# Minibinder design against a Bacteroidota ECF sigma factor

The target is an RNA polymerase sigma-70 factor of the ECF subfamily from Bacteroidota, possibly a single domain of it.

Target sequence: MKGDYRLLTDVELADMLNQGDNLAFEEIYRRYWAVLYNFARKMLQDNEQAKDIVQDTFTKLYAQIGVLDFQQIKLAPYLYTLVRNAVITLINRNKLKLNYIVSFKDYVNAGECVTDNQVLENEMQRQIDQEIASLPSRMREIFELSRKAHLSRKEIAETTQLSEETVKKQIYNALKILRSKLRAYFF

Starting binder: ELTFEDRKLLRNIFRKARVLYRVLGSDGDEDTLREILYDAYEAFSDQVGDGPDSLSEEEFSLAYELIN

The predicted pose of the binder on its target:
């Protein structure tokens, strides 16, 4: 491979990124991953959420190749802004007031009689079930025990001979995958 | 003040959020409920031009009143 990308400036990498150079993207990832992670972790004080935010930031950067002109924007400020905005969004989600959550839960549980909307809701349900079926089989089994059979984490752990922590992690990972796939489709 | 079209949009967004929560959520799982609720408000805020950075108590209260 010609040249050592580690020797290039951010300006030079941005120029190559505009040209679709995947090795430039990989060097930007190597250069910035740890500093962005530490920035996010200091704001969140949660290692897993910080990792997810930084990974999503690089996914967004990759998706902007051919869309944004990286000669016109500075990489470092751009990347830090993406991380900061994602952190603020996550913090705001965590600060939603309890009364709003209770009101929405009441709405979900209310027997709204809207027969015309039942067909749409059934179609959405089917699409969500298809994504659940596409989960890795062990993760899917655990998720369905929790959501369809309504077992607690303790009951699932006993049934599957796994620790409660493993069950919690599998459900968290399933929700992360499903939310990512379904958010863009439905919203 | 929300227009008639904005209220219709808000109702549709919350119906989608309800379906997602009925499938993905479980009793006592407030984190999943909170995430779905915020995604719904973010989608509504994006479409009416306010952007995703702030949701007011006023917007949430109006959304709840319109759905109920």
């Amino acid at each position: 491979m010609k040249g050592d990308y580690r020797l290039l400036t951010d300006v030079e990498l941005a120029d190559m990124l505009n040209q679709g150079d995947n090795l430039a993207f990989e060097e930007i990832y190597r250069r910035y991953w740890a500093v962005l992670y530490n920035f996010a972790r200091k704001m969140l004080q949660d290692n897993e959420q910080a990792k997810d935010i930084v990974q999503d930031t690089f996914t967004k950067l990759y998706a902007q190749i051919g869309v944004l002109d990286f000669q016109q924007i500075k990489l470092a400020p751009y990347l830090y802004t993406l991380v900061r905005n994602a952190v603020i969004t996550l913090i705001n989600r965590n600060k939603l007031k309890l009364n709003y959550i209770v009101s929405f839960k009441d709405y979900v549980n209310a027997g709204e009689c809207v027969t015309d909307n039942q067909v749409l809701e059934n179609e959405m349900q089917r699409q969500i079930d298809q994504e659940i079926a596409s989960l890795p089989s062990r993760m899917r089994e655990i998720f369905e025990l929790s959501r369809k059979a309504h077992l607690s984490r303790k009951e699932i752990a006993e049934t599957t001979q796994l620790s409660e922590e493993t069950v919690k992690k599998q459900i968290y990972n399933a929700l992360k995958i499903l939310r990512s796939k379904l958010r863009a489709y439905f919203f | 003040e929300l227009t008639f079209e904005d209220r219709k949009l808000l109702r549709n967004i919350f119906r989608k959020a309800r379906v997602l929560y009925r499938v993905l959520g479980s009793d006592g799982d407030e984190d999943t409920l909170r995430e779905i609720l915020y995604d719904a408000y973010e989608a509504f805020s994006d479409q009416v031009g306010d952007g995703p950075d702030s949701l007011s108590e006023e917007e949430f209260s109006l959304a709840y009143e319109l759905i109920n």

All structures and changes in binding described here are computed, not measured.

## 1. R7M

The R7M swap is predicted to leave affinity about where it was. Binder Arg7, in helix 1, has no stable contact, whereas methionine rests against target Phe104 in a shifted pose. A flexible nonpolar chain suits an aromatic ring, but the binder also loses the salt bridge from its Arg18 to target Glu112, so gains and losses may cancel. The starting design stays.

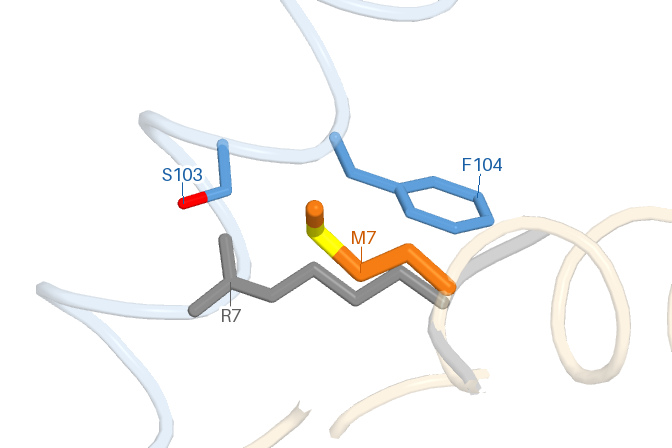
R7M near target Ser103 and Phe104, with the old binder laid onto the new pose, the old side chain gray, the new one orange and target residues blue. The close-ups each come from a single predicted structure, whose polar contacts are dashed; only those that persist from model to model count as bonds in the text.

## 2. L20I

Under L20I, interaction with the target is predicted to be favoured. Binder Leu20, in helix 1, lies against target Ile128, Leu182, Phe186 and Phe187. Isoleucine keeps the first three and trades Phe187 for Met124. The contact changes elsewhere also appear in candidate 1, which gains nothing, so the likely cause is a better fit of the branched side chain to this hydrophobic patch. The swap is carried forward.

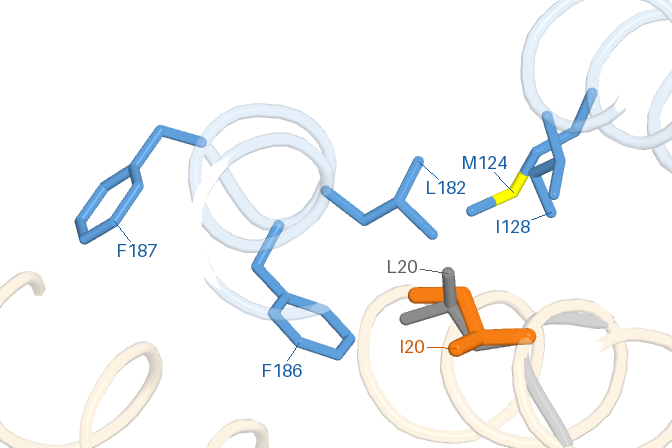
L20I with target Met124, Ile128, Leu182, Phe186 and Phe187.

## 3. R15P, R22N, D29I, D46N

According to the prediction, this candidate binds far worse than the best design so far. No reliable pose emerges. Beforehand, binder Arg15 touches target Asn117, while binder Arg22, Asp29 and Asp46 form salt bridges with target Glu121, Arg147 and Arg183, respectively. The swaps remove those charges and put a proline, which cannot donate a backbone hydrogen bond, inside helix 1. Either could be damaging, and the set is dropped.

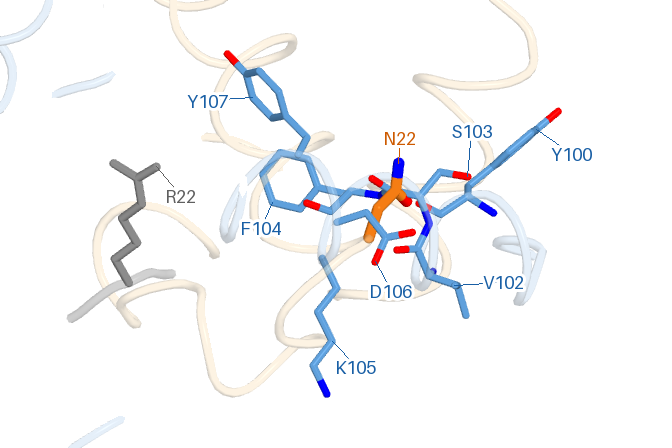
R22N near target Tyr100 and Val102 through Tyr107, with the variant laid onto the earlier design's pose.

## 4. V23S, E35N

With V23S and E35N together, predicted binding improves. In binder helix 1, Val23 leans on target Ile128, whereas serine hydrogen bonds to target Gln125. In helix 2, Asn35 still touches target Arg179 but gives up the salt bridges that Glu35 makes to it and to Arg93. Binder Asp39 also gains contact with target Phe186. A small polar residue may suit the edge of the hydrophobic patch, though neither swap is tested alone. Both are kept.

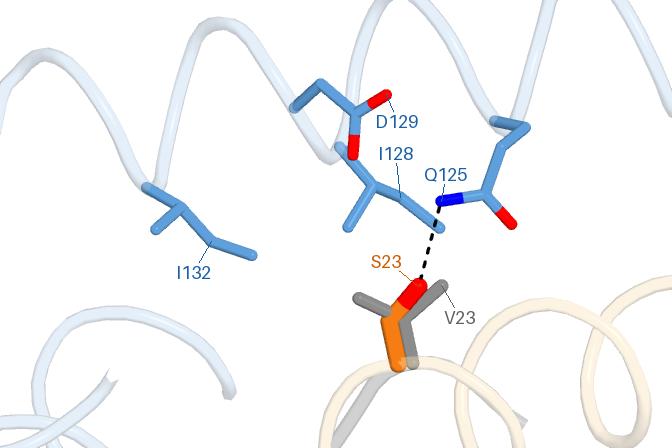
V23S with target Gln125, Ile128, Asp129 and Ile132.

## 5. R7M, I13L, F14L, L62E

These swaps render the binder stickier toward the target in the model. The pose shifts, and binder Met7 reaches target Tyr100, Ile101 and Phe104, where arginine has no lasting contact. Binder Leu13 keeps the isoleucine's contact with target Phe186, while Leu14 gives up the phenylalanine's contact with target Phe104. In helix 3, Glu62 meets target Leu98, where leucine has no regular partner.

Binder Phe4 and Leu10 also settle onto target Phe104 and Ile101. Since R7M alone is neutral in candidate 1, the gain plausibly comes from this joint repacking of helix 1. All four swaps are carried forward.

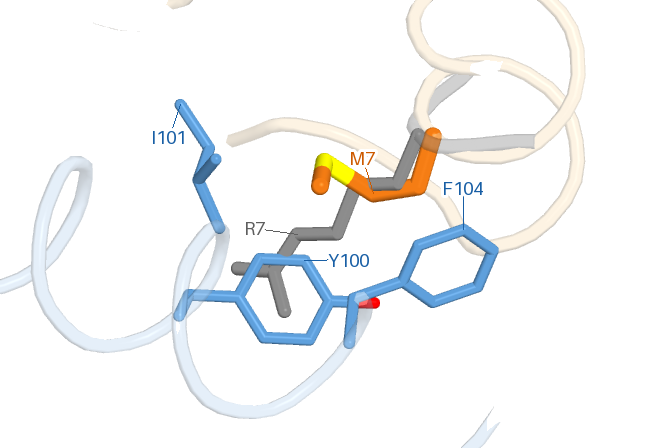
R7M with target Tyr100, Ile101 and Phe104, the old binder laid onto the new pose.

## 6. K16Y, S26D, N35Q, A63M

This candidate is expected to bind far more loosely than the best design so far. It adopts a different pose. Binder Tyr16 spreads across target Leu120, Met124, Phe186 and Phe187 but lacks the lysine's hydrogen bond to the target Tyr185 backbone. Binder Asp26 stays against target Arg147, and Gln35 adds a hydrogen bond to target Arg179. Binder Met63 loses the alanine's contact with target Ile101, perhaps because it is too large for that spot. None of the swaps is kept.

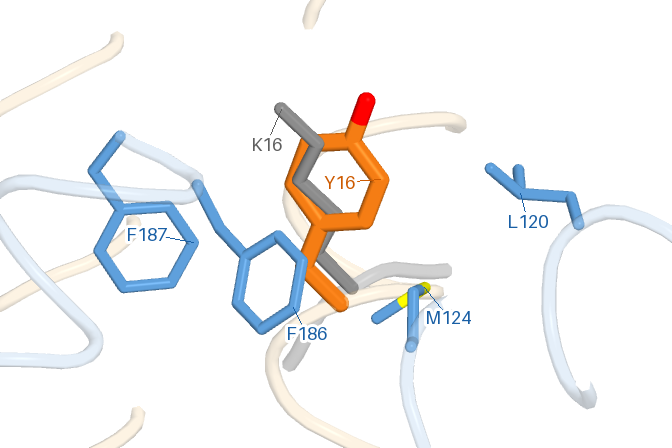
K16Y with target Leu120, Met124, Phe186 and Phe187, the old binder laid onto the new pose.

## 7. F4L, K16P, P52Q, E62M

These swaps are predicted to compromise affinity severely. The model cannot place the binder with confidence. The original residues all touch the target: binder Phe4 at Phe104, Lys16 at Met124, Tyr185 and Phe186, Pro52 at Lys97, and Glu62 at Leu98. A proline in the middle of helix 1 is a plausible cause, although it is not isolated. The candidate is set aside.

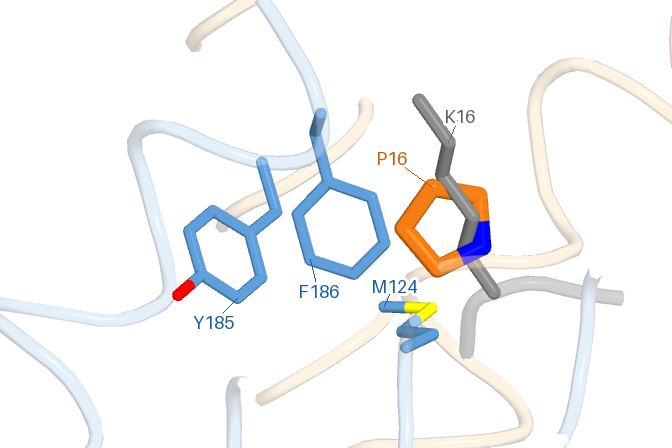
K16P near target Met124, Tyr185 and Phe186, with the variant laid onto the earlier design's pose.

## 8. L66F

Under L66F, the modelled interaction is disfavoured. Binder Leu66, in helix 3, nestles against target Leu98 and Val102, while phenylalanine holds neither. The pose shifts, and binder Arg15 loses its salt bridge to target Glu121. Both side chains are hydrophobic, so the site seems to depend on leucine's shape. Leu66 stays.

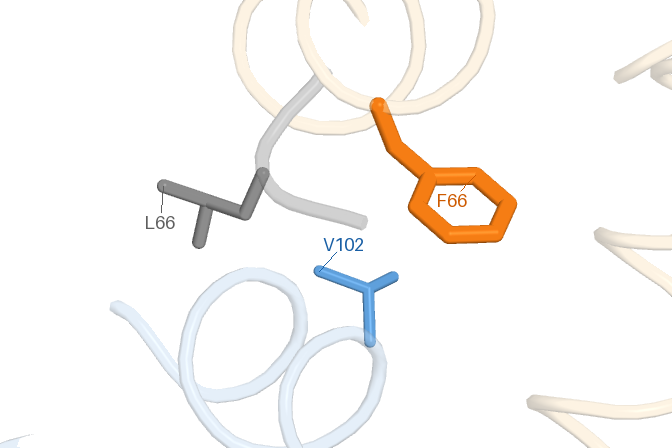
L66F near target Val102, with the old binder laid onto the new pose.

## 9. K8F, N35E, E59Y, I67W

The prediction has this candidate binding far worse than the best design so far. Binder Lys8 only grazes target Phe104, whereas Phe8 meets target Tyr107, and binder Glu35 restores a salt bridge to target Arg179. Helix 3, however, loses its hold at both swapped positions. Tyr59 lacks the glutamate's contact with target Asn94 and salt bridge to Lys97, and Trp67 lacks the isoleucine's contacts with target Ile101 and Lys105. Binder Met7 also leaves its patch as the pose shifts. These losses probably outweigh the gains, and the swaps are discarded.

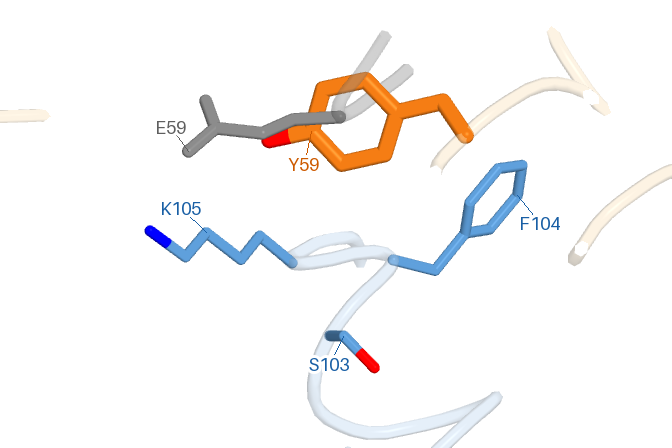
E59Y near target Ser103, Phe104 and Lys105, with the old binder laid onto the new pose.

## 10. V48I

For V48I, predicted binding worsens. Neither side chain at this position in binder helix 2 keeps in touch with the target, so direct contacts do not explain the result. The pose shifts, with binder Phe4 leaving target Phe104 and Met7 leaving target Tyr100 and Ile101. The extra bulk may disturb the binder's own packing. Val48 is retained.

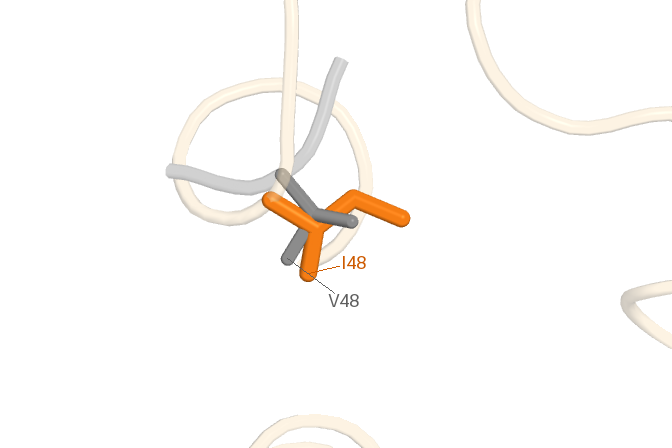
V48I with the old binder laid onto the new pose and no target residue close enough to draw.

## 11. L10S

L10S makes the binder much less sticky in the model. Binder Leu10, in helix 1, covers target Ile101, and the short, polar serine does not. The pose shifts, separating binder Met7 from target Tyr100 and Ile101 and breaking the salt bridge from binder Arg15 to target Glu121. This single swap suggests that Leu10 anchors the hydrophobic packing around it, and the leucine stays.

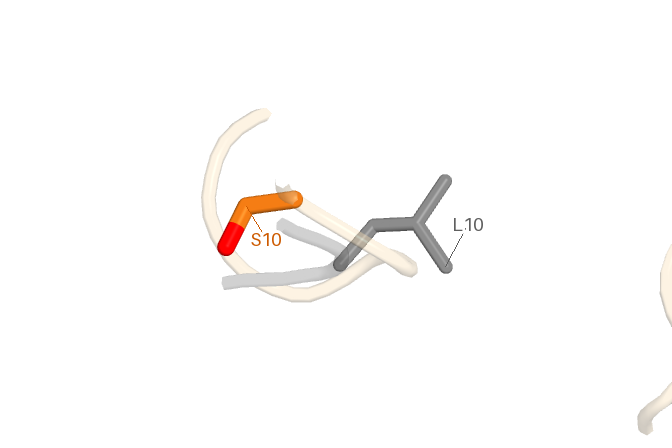
L10S with the old binder laid onto the new pose and no target residue close enough to draw.

## 12. Y38E

Y38E is expected to bind more loosely than the best design so far. Binder Tyr38, in helix 2, just brushes target Arg179, and glutamate forms no lasting salt bridge there despite its complementary charge. Binder Asp39 stops packing against target Arg183, and binder Pro52 loses its backbone hydrogen bond to target Lys97. The effect looks indirect, and the swap is dropped.

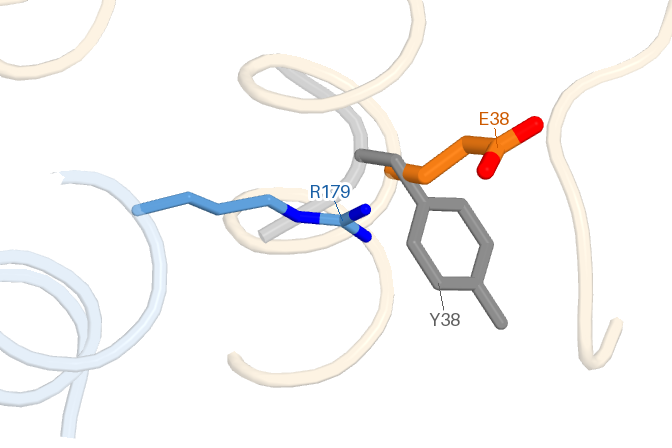
Y38E with target Arg179.

## 13. R11A, S26R

This pair is predicted to cut affinity sharply. Binder Arg11 lies on target Val108 and pairs with target Glu112, while alanine touches only target Lys105 in a shifted pose. In the binder's first loop, Arg26 keeps the serine's contact with target Arg147 and adds hydrogen bonds to target Ser146 and the Leu151 backbone, but it brings two positive charges together. The lost salt bridge and the repulsion may both contribute. Neither swap is kept.

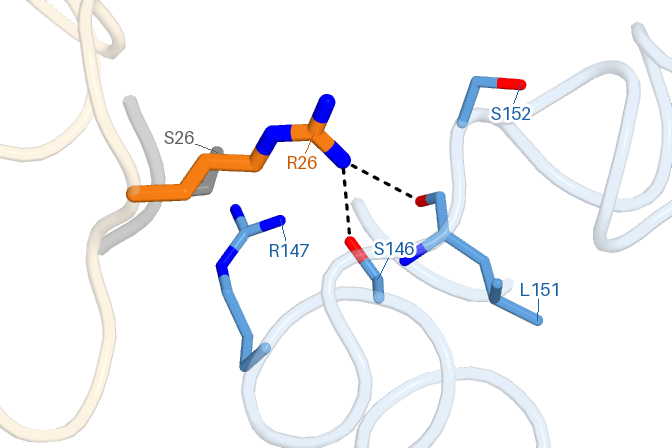
S26R with target Ser146, Arg147, Leu151 and Ser152.

## 14. R15N, I20F, L24F, G25V

Under these swaps, interaction is predicted to be strongly disfavoured. No dependable pose is found. Beforehand, binder Arg15 pairs with target Glu112 and Glu121, Ile20 fills its hydrophobic patch, Leu24 sits against target Phe143, Leu178 and Leu182, and Gly25 skims target Arg147. Two new rings could crowd this surface, asparagine removes the charge, and valine restricts the turn after helix 1. The causes cannot be separated, and the set is dropped.

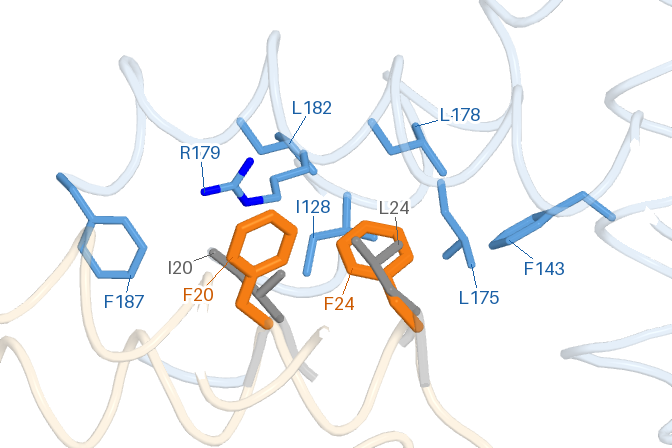
L24F and I20F with target Ile128, Phe143, Leu175, Leu178, Arg179, Leu182 and Phe187.

## 15. F4E, L66I

According to the prediction, this pair binds worse than the best design so far. Binder Glu4 loses the phenylalanine's contact with target Phe104, a poor partner for a carboxylate. Binder Ile66 loses target Leu98 and Val102, as Phe66 does in candidate 8, again suggesting that shape matters. The pose shifts and binder Met7 comes off its patch. Both swaps are discarded.

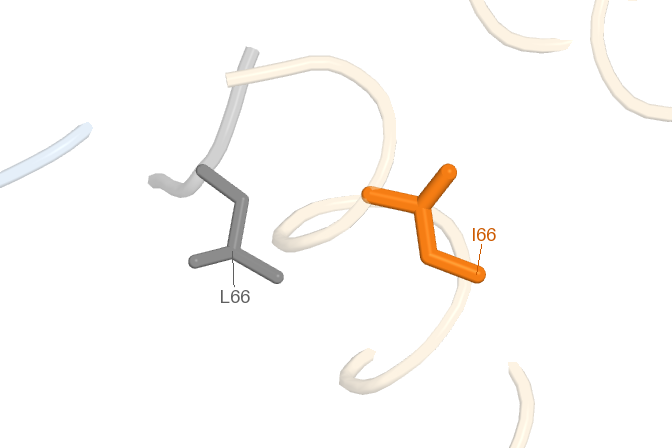
L66I with the old binder laid onto the new pose and no target residue close enough to draw.

## 16. F4E, S26R

With F4E and S26R, computed binding worsens. Binder Glu4 again lets go of target Phe104, and Met7 loses target Tyr100, Ile101 and Phe104 as the pose shifts. Binder Arg26 repeats its hydrogen bonds to target Ser146 and Leu151, still beside the like charge of Arg147. Those bonds apparently do not make up for the lost packing, and the pair is not adopted.

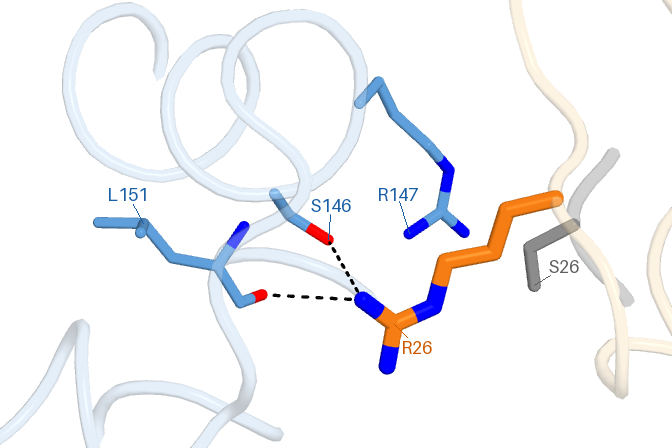
S26R with target Ser146, Arg147 and Leu151, the old binder laid onto the new pose.

## 17. R15H, V19N, L24F, L66V

These swaps leave the binder far less sticky in the model. Binder His15 lacks the arginine's salt bridges to target Glu112 and Glu121, and Asn19 only grazes target Glu121 and Met124, where valine packs. Binder Phe24 touches target Leu175 and Leu178 but loses Phe143, Leu182 and the backbone hydrogen bond to Arg147. Binder Val66 misses target Leu98 and Val102. The pose shifts and the damage is probably shared, so none is carried forward.

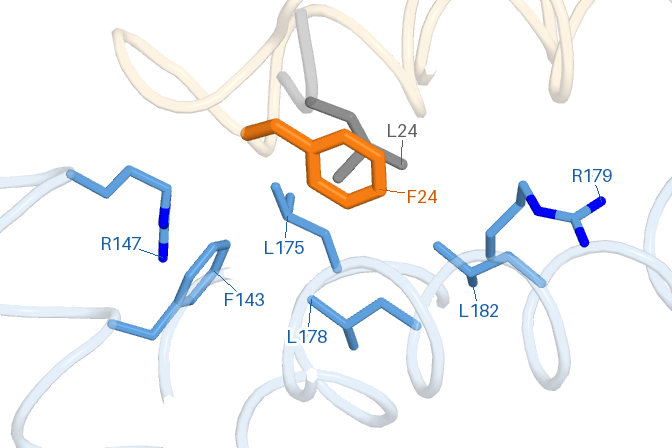
L24F with target Phe143, Arg147, Leu175, Leu178, Arg179 and Leu182, the old binder laid onto the new pose.

## 18. A40E, A43G

This candidate is expected to bind far more loosely than the best design so far. The model gives no trustworthy pose. In binder helix 2, Ala40 sits against target Phe186, and Ala43 against Phe186 and Phe187. Glutamate would push a larger, charged group toward an aromatic ring, while glycine removes a methyl group and tends to loosen helices. Either could explain the result, and both alanines stay.

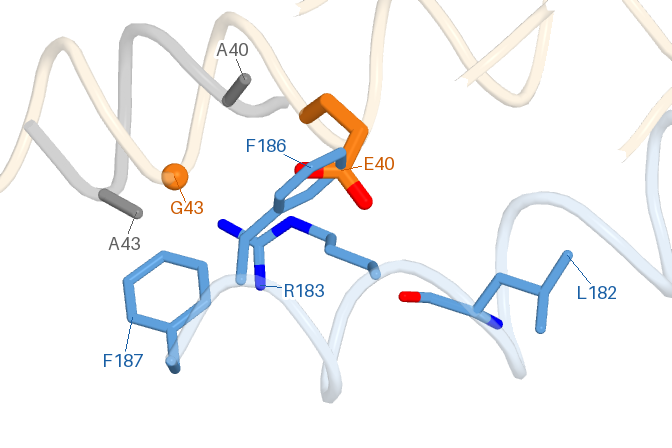
A40E and A43G near target Leu182, Arg183, Phe186 and Phe187, with the variant laid onto the earlier design's pose.

## Final design

The best design overall is candidate 5, which carries R7M, I13L, F14L, L20I, V23S, E35N and L62E. It is predicted to bind far better than the starting design, with a confidently modelled interface.

Final binder: ELTFEDMKLLRNLLRKARVIYRSLGSDGDEDTLRNILYDAYEAFSDQVGDGPDSLSEEEFSEAYELIN

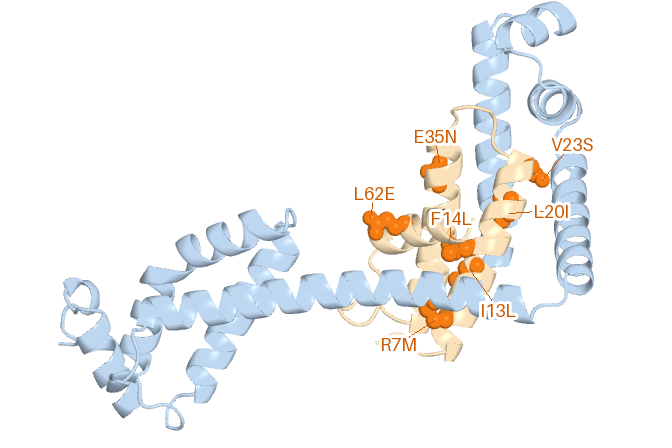
The final complex, with the target pale blue, the binder pale orange and side chains that differ from the start as orange spheres.

## What this target wants from a binder

The predictions favour well-fitted nonpolar side chains on two target surfaces. Around target Leu98 to Phe104, these are binder Phe4, Met7 and Leu10 from helix 1, with Ala63, Leu66 and Ile67 from helix 3. Around target Met124, Ile128, Phe143, Leu182 and Phe186, they are binder Ile20 and Leu24, with the small Ala40 and Ala43 alongside. Single swaps give the clearest support to Leu10, Ile20 and Leu66.

At the margins, the favoured design matches charges. Binder Arg11, Arg15 and Arg18 face target Glu112 or Glu121, while binder Asp29, Asp39 and Glu59 meet target Arg147, Arg179 and Arg183, and Lys97, respectively. Neutral polar residues at binder positions 23 and 35 are favoured as a pair.

The predictions argue against polar replacements at binder positions 4 and 10, aromatic rings at 20, 24 and 66, proline within helix 1, and arginine beside target Arg147, although most of these appear only alongside other swaps. They also favour keeping binder Tyr38 and Val48, which matter despite having little or no contact with the target.